A minibinder against an ArsR/SmtB family transcription factor

The target is a metalloregulator of the ArsR/SmtB family of transcription factors, from Actinomycetes.

Target sequence: MDADSRCGRHVESPYVELAVEVFSMLADATRVRIVLALADGELAVNDLAERVGKSPAAVSQHLAKLRLARVVSTRQEGTRVFYRLMNEHARQLVADAIFQAEHQLGGTPAHHHGEASDADRTA

Starting binder sequence: MSSIAKQFRALKSAFKKALNYYRRLDEEYGDDDDDDDILTMRVYEKAYEYLRRNYPGYSDSFIILAIVQ

Modelled complex:
């Protein structure tokens, strides 16, 4: 019996398609920022829009997709809707992806103190 | 392959059309006092449900993949 065949992380895993869904959902800068913003608790759409630097309408569309994929869930309080992370794996994946992007796409972690060269490289 | 890529594009196109249809319905017959975020969530849910009903041979995961990219 293969040592790793039963951990659910091998090439024949029945969860490969679900993992691709998660990666596809997180393959958008705004959605990654939304997941980061929700890491510490729930937020309404206007607060999310302010934090991620996008219009409330744009954020609502991303949130609708994230909700359909069950990455976020909602709680309604009167006329307000609050979003929270439903999936602990999404938070962890985003954290890991950010660290990897710092090493591979824009430079070293020591230079991400808002240095313009990182922004130029990503633009 | 090519056939799957065409199915993916067809599902994405169907989703965009469903979104536009349900957006227009919500503008005509919806509650004008509903927050824009609630409207968006409702429209996306209706468009997703439309795809599930009209493309029952696809898994929920495949439909969601088409919706996001």
């Amino acid at each position: 019996m293969d040592a790793d065949s039963r951990c659910g992380r091998h090439v024949e895993s029945p969860y490969v398609e679900l993992a691709v869904e998660v990666f596809s959902m997180l393959a958008d800068a705004t959605r990654v920022r939304i997941v980061l913003a929700l890491a510490d608790g729930e937020l309404a759409v206007n607060d999310l829009a302010e934090r991620v630097g996008k219009s409330p309408a744009a954020v609502s569309q991303h949130l609708a997709k994230l909700r359909l994929a069950r990455v976020v869930s909602t709680r309604q309080e009167g006329t307000r809707v609050f979003y929270r992370l439903m999936n602990e794996h999404a938070r962890q994946l985003v954290a890991d992806a950010i660290f990897q992007a710092e090493h591979q796409l824009g430079g070293t972690p020591a230079h991400h103190h808002g240095e313009a060269s990182d922004a130029d490289r990503t633009a | 392959m090519s056939s799957i890529a065409k199915q993916f594009r067809a599902l994405k196109s169907a989703f965009k059309k469903a979104l536009n249809y349900y957006r227009r319905l919500d503008e005509e017959y919806g509650d004008d006092d509903d927050d824009d975020d609630i409207l968006t969530m409702r429209v996306y849910e209706k468009a997703y449900e439309y795809l599930r009903r009209n493309y029952p041979g696809y898994s929920d995961s495949f439909i969601i993949l088409a919706i996001v990219q």

Nothing here has been measured: the structures are predictions, and every statement about binding is inferred from them.

The first variant carries Glu49→Ala, which is predicted to be tolerated, with essentially no change in binding. Position 49 lies in the binder's second helix, where neither side chain keeps up any contact with the target. The starting design remains the template.

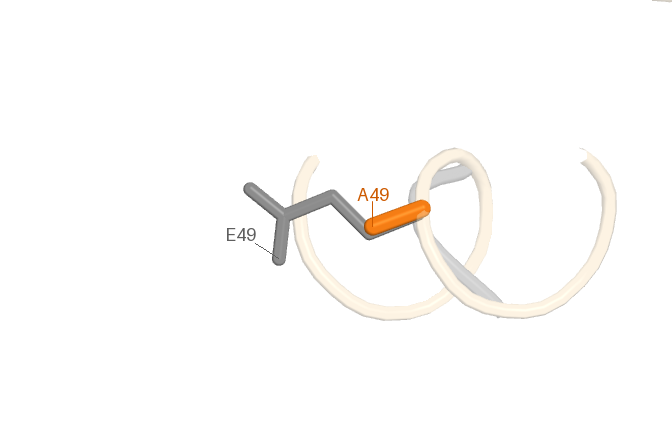
Glu49→Ala, with no target residue near enough to draw; close-ups show the old side chain in gray, the new one in orange and target residues in blue. In every panel, a dashed line is a polar contact in that particular model; the text counts only contacts that most of the models share.

With Leu65→Glu, computed binding goes down steeply. Leu65, in the binder's third helix, rests against the target's Val20 and Glu21, whereas the variant cannot be placed on the target with confidence. A likely reason is that the mutation removes a nonpolar surface and brings a negative charge up to that of Glu21.

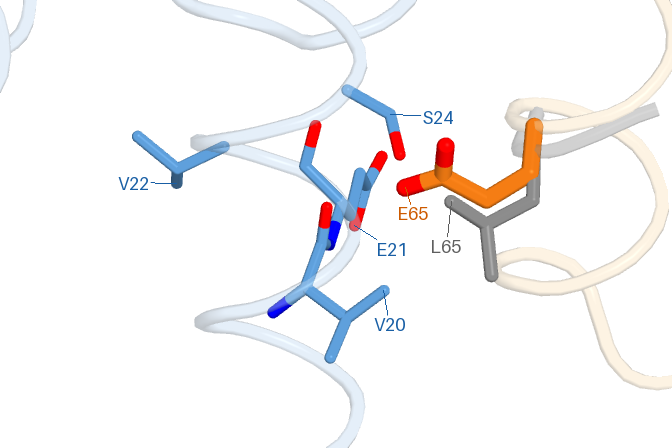
Leu65→Glu laid onto the template's pose, beside target Val20, Glu21 and Ser24.

Glu45→Phe/Ile64→Lys/Ile67→Ala is predicted to be severely damaging. In the template, Glu45 of the second helix forms a salt bridge with the target's Arg67. In the third helix, Ile64 lies against target Glu21 and Ala69, and Ile67 grazes target Lys65. The variant gives up an ion pair and two branched hydrophobic side chains, and no reliable complex emerges. Any of these losses could be responsible.

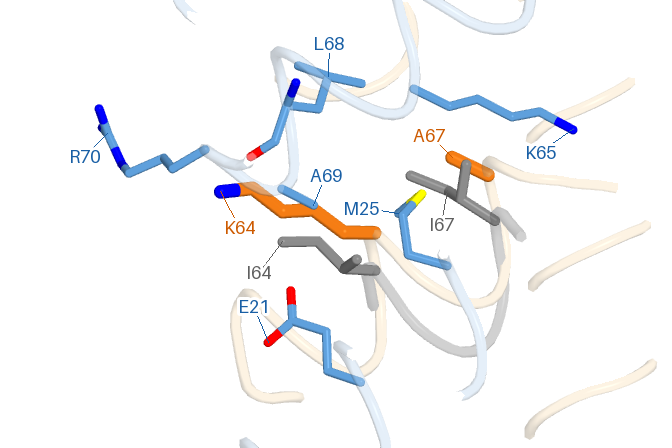
Ile64→Lys and Ile67→Ala laid onto the template's pose, near target Glu21, Lys65 and Ala69.

Predicted affinity falls with Thr40→Glu/Glu45→Asp/Ile64→Gln. Glu40 meets target Ser60 and Gln61 as threonine did, and the shorter Asp45 still reaches target Arg67. Gln64 leaves the partners of isoleucine to touch target Leu68 and hydrogen-bond to Arg70. New contacts appear elsewhere, with target Glu17, Leu18 and Ala57, but binder Asp37 loses its hydrogen bond to target Ser60, and binder Tyr44 parts from Gln61. The gains apparently do not repay the disturbance along the second helix.

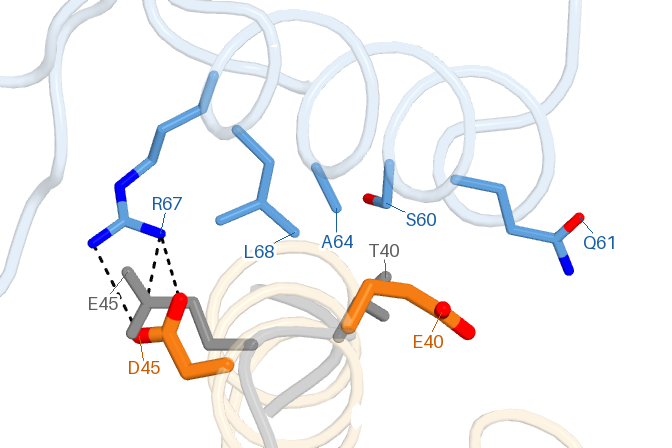
Thr40→Glu and Glu45→Asp, with target Ser60, Gln61 and Arg67.

Glu45→Leu, made alone, leaves the binder far less likely to bind, by the model. Leucine is close to glutamate in size but cannot pair with the guanidinium group of target Arg67, and the binder's position becomes uncertain. This single mutation suggests that the salt bridge is an anchor of the interface.

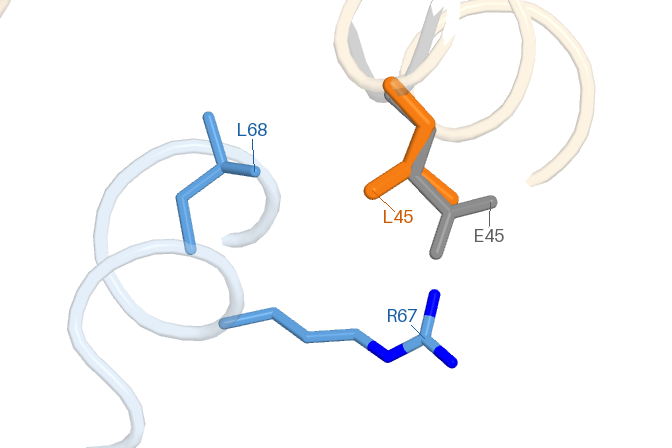
Glu45→Leu, with target Arg67 and Leu68.

For Ile38→Leu the predicted effect is positive. Ile38, in the second helix, contacts Val81 on one of the target's strands; leucine keeps this contact and also reaches target Gln76. The two side chains are isomers, so shape is the probable explanation: leucine branches farther from the backbone and may fit the strand surface better. It also tends to suit a helix better. This variant becomes the template.

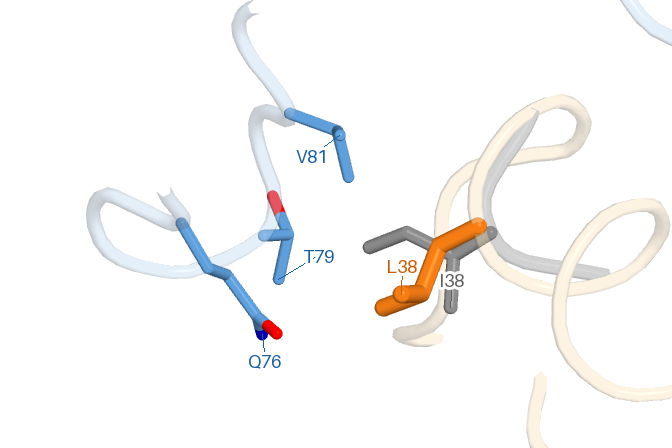
Ile38→Leu, with target Gln76, Thr79 and Val81.

Computed binding goes down with Ser2→Thr/Asp35→Thr/Tyr55→Phe. Binder positions 2 and 55 are in loops and make no lasting contact with the target in either form. Thr35, early in the second helix, keeps the aspartate's contact with target Thr79 and adds a hydrogen bond to its backbone. Meanwhile binder Asp37 loses its hydrogen bond to target Ser60. That loss may outweigh the new bond, though it cannot be traced to a particular mutation.

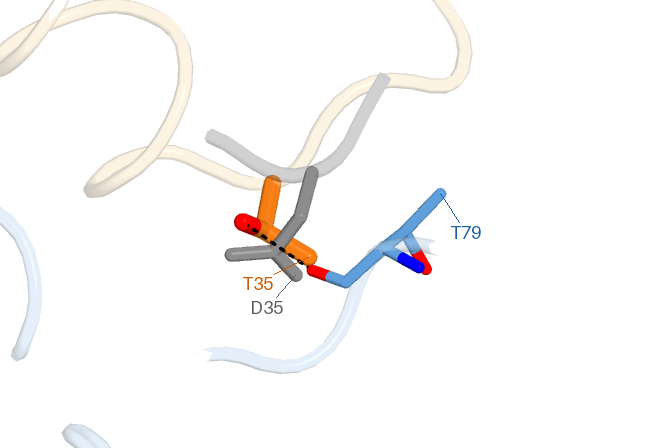
Asp35→Thr, beside target Thr79.

Asp37→Asn/Tyr44→Ala/Leu65→Val has a strongly negative predicted effect. Asn37 preserves the aspartate's hydrogen bonds to target Ser60 and Tyr83, without the charge, and Val65 still meets target Val20 and Glu21. The conspicuous change is in the middle of the second helix. There the ring of Tyr44 spans target Gln61, Ala64, Lys65 and Leu68, while alanine only brushes Ala64 and Leu68. The lost surface is a plausible cause, although the other mutations may contribute.

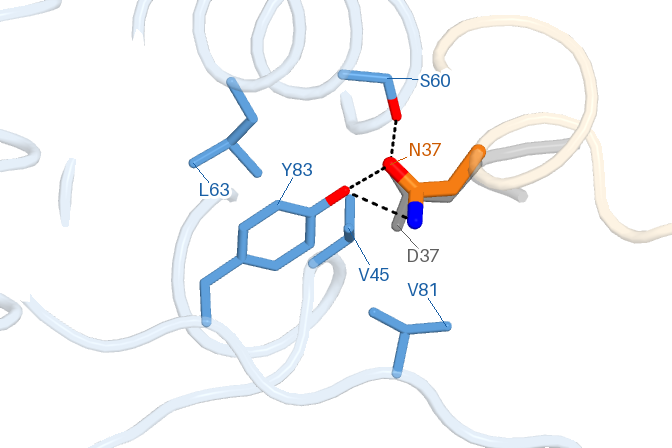
Asp37→Asn, with target Val45, Ser60 and Tyr83.

The variant Asp35→Gly/Leu38→Ile/Ser61→Arg is less likely to bind, by the model. Gly35 loses touch with target Thr79, and Ile38 exchanges target Gln76 for Thr79 while keeping Val81. In the third helix, Arg61 lacks even the serine's light contact with target Leu18 and Glu21. Binder Asp37, Tyr44 and Ile64 also each lose an interaction. The decline is consistent with the earlier preference for leucine at 38, and glycine may loosen the helix as well.

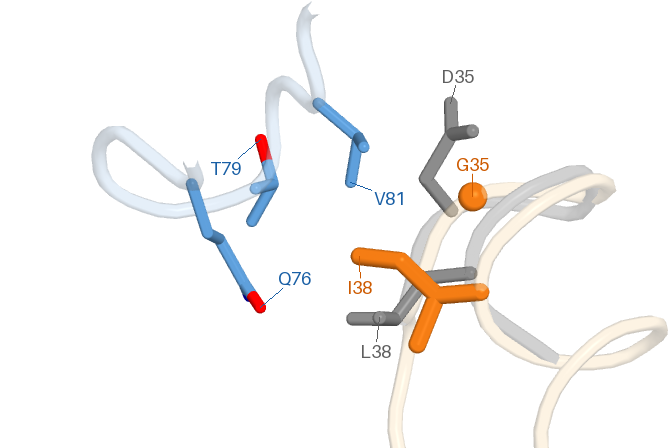
Leu38→Ile and Asp35→Gly, with target Gln76, Thr79 and Val81.

With Asp33→Glu/Asp37→Asn/Glu45→Lys, predicted affinity falls sharply. Glu33, near the start of the second helix, loses a marginal contact with target Thr79, and Asn37 again keeps its hydrogen bonds. Lys45 makes no stable contact, so the salt bridge to target Arg67 is gone, and a new contact between binder Val68 and target Ser24 does not make up the deficit. Given the result for Glu45→Leu, the charge reversal is the leading suspect.

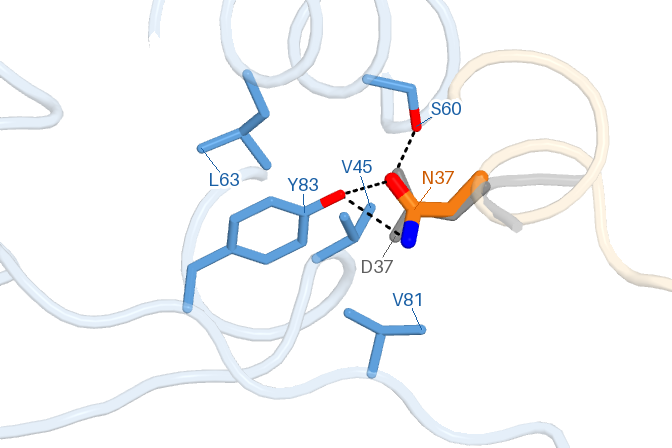
Asp37→Asn, with target Val45, Ser60, Val81 and Tyr83.

Arg42→Lys leaves computed binding about where it was. The mutation conserves a positive charge in the second helix, and neither residue engages the target. The template keeps its arginine.

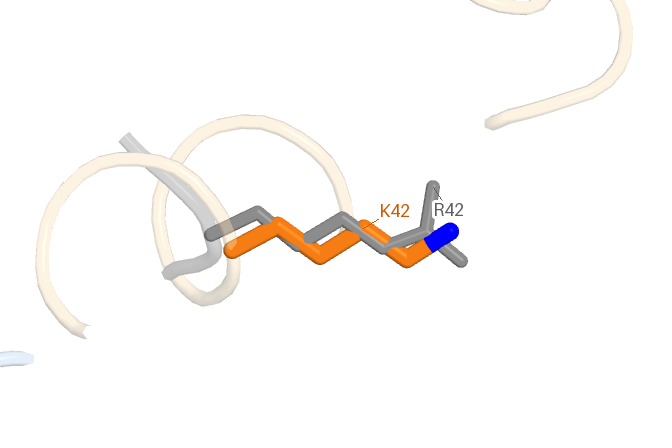
Arg42→Lys, with no target residue close enough to be drawn.

Ile67→Arg is predicted to be highly damaging. Binder Ile67 makes only glancing contact with target Lys65, yet with arginine in its place the model finds no dependable arrangement of the two proteins. So light a contact hardly explains the result. Arginine may be repelled by the target's Lys65 and Arg67, or isoleucine may be needed to hold the binder's third helix in position.

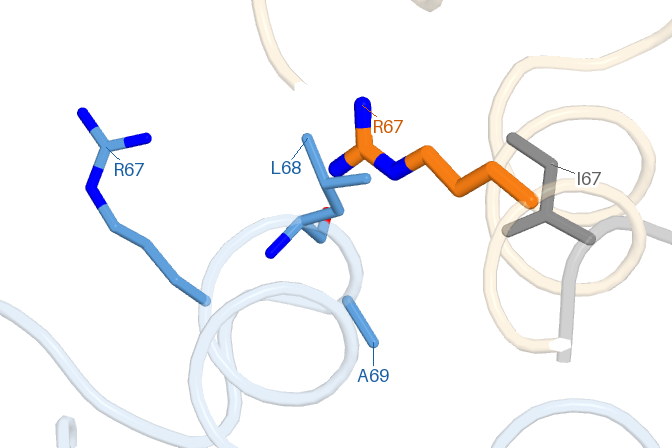
Ile67→Arg laid onto the template's pose, near target Arg67, Leu68 and Ala69.

The combination Asp35→Thr/Arg42→Lys/Lys46→Arg is predicted to be advantageous. Thr35 touches target Thr79 more lightly than aspartate did, and binder positions 42 and 46, both in the second helix, stay clear of the target. The gains come from unchanged residues: binder Asp33 settles against target Pro56, and binder Asp34 forms a salt bridge with target Arg80. The acidic end of the helix seems to seat differently. No mutation can take sole credit, since Arg42→Lys was neutral alone and Asp35→Thr also appeared in a variant that fared worse. All three pass into the new template.

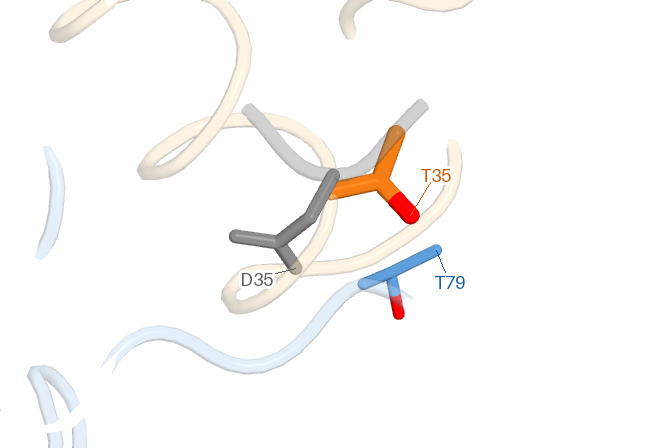
Asp35→Thr, next to target Thr79.

Computed binding goes down heavily with Asp37→Ser/Tyr44→Glu/Glu45→Arg. The mutations replace the aspartate that hydrogen-bonds to target Ser60 and Tyr83, the ring that covers target Ala64 and Leu68, and the acid that pairs with target Arg67, which would now face a like charge. No trustworthy complex is predicted. With so much of the second helix's binding face altered, the individual costs cannot be separated.

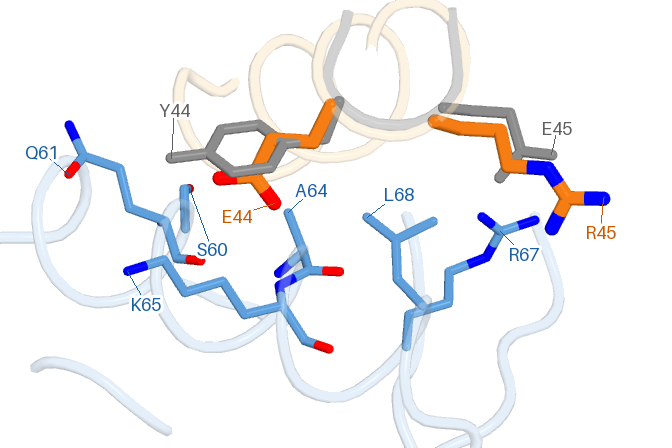
Tyr44→Glu and Glu45→Arg laid onto the template's pose, with target Gln61, Ala64, Arg67 and Leu68.

Tyr44→Thr/Ser61→Asn/Leu65→Asp makes the binder much less likely to bind, by the model. Of the tyrosine's partners Thr44 retains only target Ala64, though it hydrogen-bonds to Arg67. Asn61 bonds to the backbone of target Glu21, and Asp65 leaves Glu21 for a salt bridge with target Lys65. Binder Met41 and Ile64 gain contacts, while Thr40 and Val68 lose theirs with target Ser60 and Met25. The interface appears to shift, and its new polar interactions seem a poor exchange for the surfaces of tyrosine and leucine.

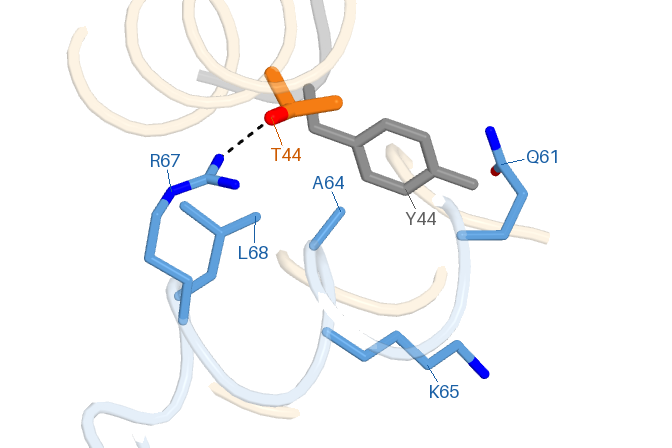
Tyr44→Thr, with target Gln61, Ala64, Lys65, Arg67 and Leu68.

The predicted effect of Asp34→Ala is negative. Alanine cannot maintain the salt bridge with target Arg80 and merely skims Thr79. Binder Asp33 also comes away from target Pro56, although Thr35 moves closer to Thr79 and hydrogen-bonds to its backbone. This isolated mutation supports a useful role for the ion pair at 34, with a smaller penalty for its loss than at 45.

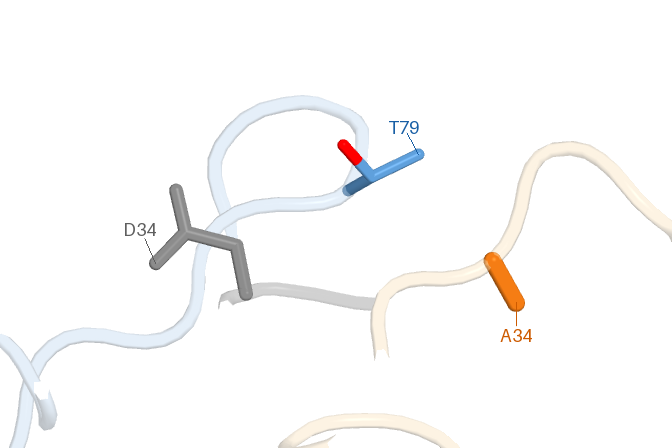
Asp34→Ala, with the old binder laid onto the new pose, beside target Thr79.

For Met41→Glu/Tyr48→Gln/Ser61→Arg, predicted affinity falls a long way. In the template's second helix, Met41 lies against target Arg67 and Val81, and Tyr48 against Leu68; Ser61 is at the fringe of the interface. The variant yields no convincing bound structure. Polar replacements probably serve the nonpolar Val81 and Leu68 badly, even with Arg67 nearby as a possible partner for glutamate, but the arginine at 61 may share the blame.

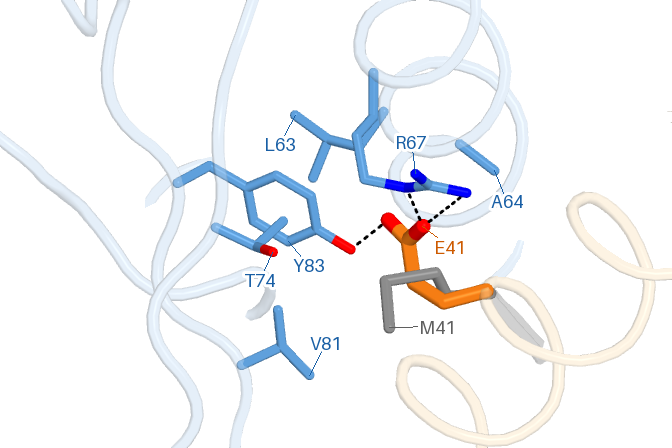
Met41→Glu, among target Leu63, Arg67, Val81 and Tyr83.

Asp34→Val/Asp37→Glu/Ser61→Arg is predicted to be very damaging. Val34 gives up the salt bridge to target Arg80, and binder Asp33 again leaves Pro56. The longer Glu37 reaches target Val81 and still hydrogen-bonds to Tyr83, but no longer to Ser60. Arg61 only grazes target Leu18, while binder Val68 picks up contacts with target Arg31 and Lys65. The decline exceeds that of Asp34→Ala, so side-chain length at 37 may matter too, although no variant tests it alone.

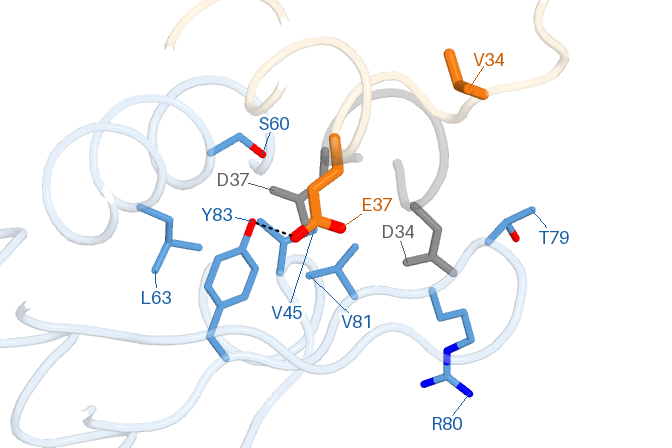
Asp37→Glu and Asp34→Val, with target Ser60, Arg80, Val81 and Tyr83.

With Asp33→Thr/Asp34→Gln/Met41→His, computed binding goes down greatly. Thr33 and Gln34 both disengage, giving up target Asn46, Pro56 and Arg80. His41 stays against target Arg67, meets Ala64 and hydrogen-bonds to Tyr83, but it loses Val81. The end of the helix has probably lost its hold, and a rigid, polar ring may also fill this site less well than flexible methionine.

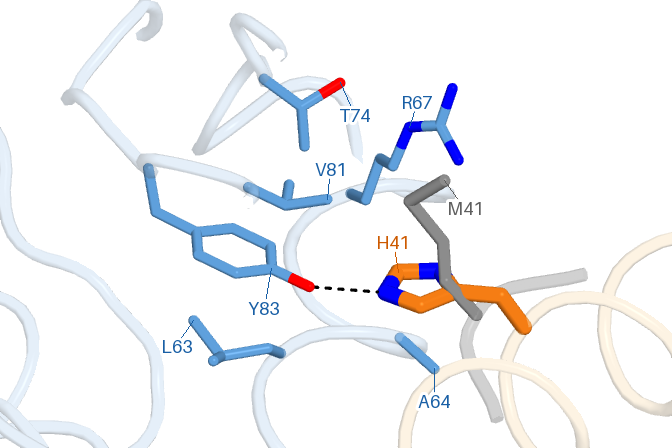
Met41→His, with target Ala64, Arg67, Val81 and Tyr83.

The best design overall is the template carrying Asp35→Thr/Ile38→Leu/Arg42→Lys/Lys46→Arg. Its interface is modelled with confidence, and its predicted binding is far better than that of the starting design.

Final binder sequence: MSSIAKQFRALKSAFKKALNYYRRLDEEYGDDDDTDDLLTMKVYERAYEYLRRNYPGYSDSFIILAIVQ

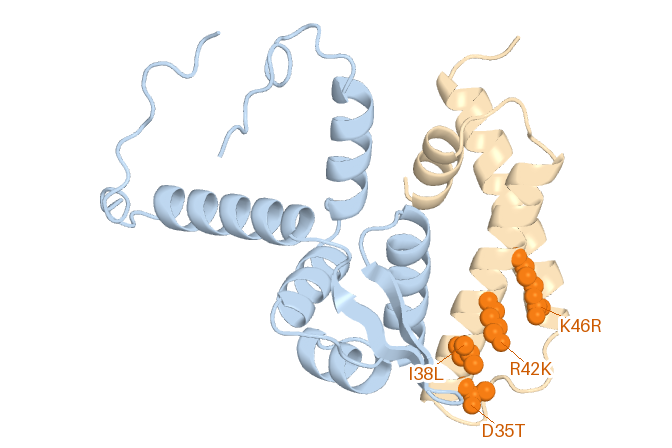
The whole final complex, with the target in pale blue, the binder in pale orange and the side chains that differ from the start as orange spheres.

For this target, the predictions favor a second helix with acids placed against the target's arginines: Glu45 opposite Arg67 and Asp34 opposite Arg80, each supported by a single mutation. Between them they favor leucine at 38, against the target's Gln76, Thr79 and Val81. On the less direct evidence of combined mutations, they also favor keeping Asp33 by target Asn46 and Pro56, Asp37 bonded to target Ser60 and Tyr83, Met41 against target Arg67 and Val81, and the aromatic rings of Tyr44 and Tyr48 over the target helix bearing Ala64 and Leu68.

In the third helix, the predictions favor hydrophobic side chains: Leu65 against target Glu21, Ile64 against Ala69, and Ile67 despite its slight contact. Binder Val68, never mutated, completes this patch at target Ser24 and Met25. Binder positions 42 and 49 tolerate the replacements tried. The changes to avoid, by the model, are removing the acid at 34 or 45, putting a charge at 65 or 67, and probably shrinking Tyr44. New hydrogen bonds repeatedly fail to raise predicted affinity when established contacts are lost along with them.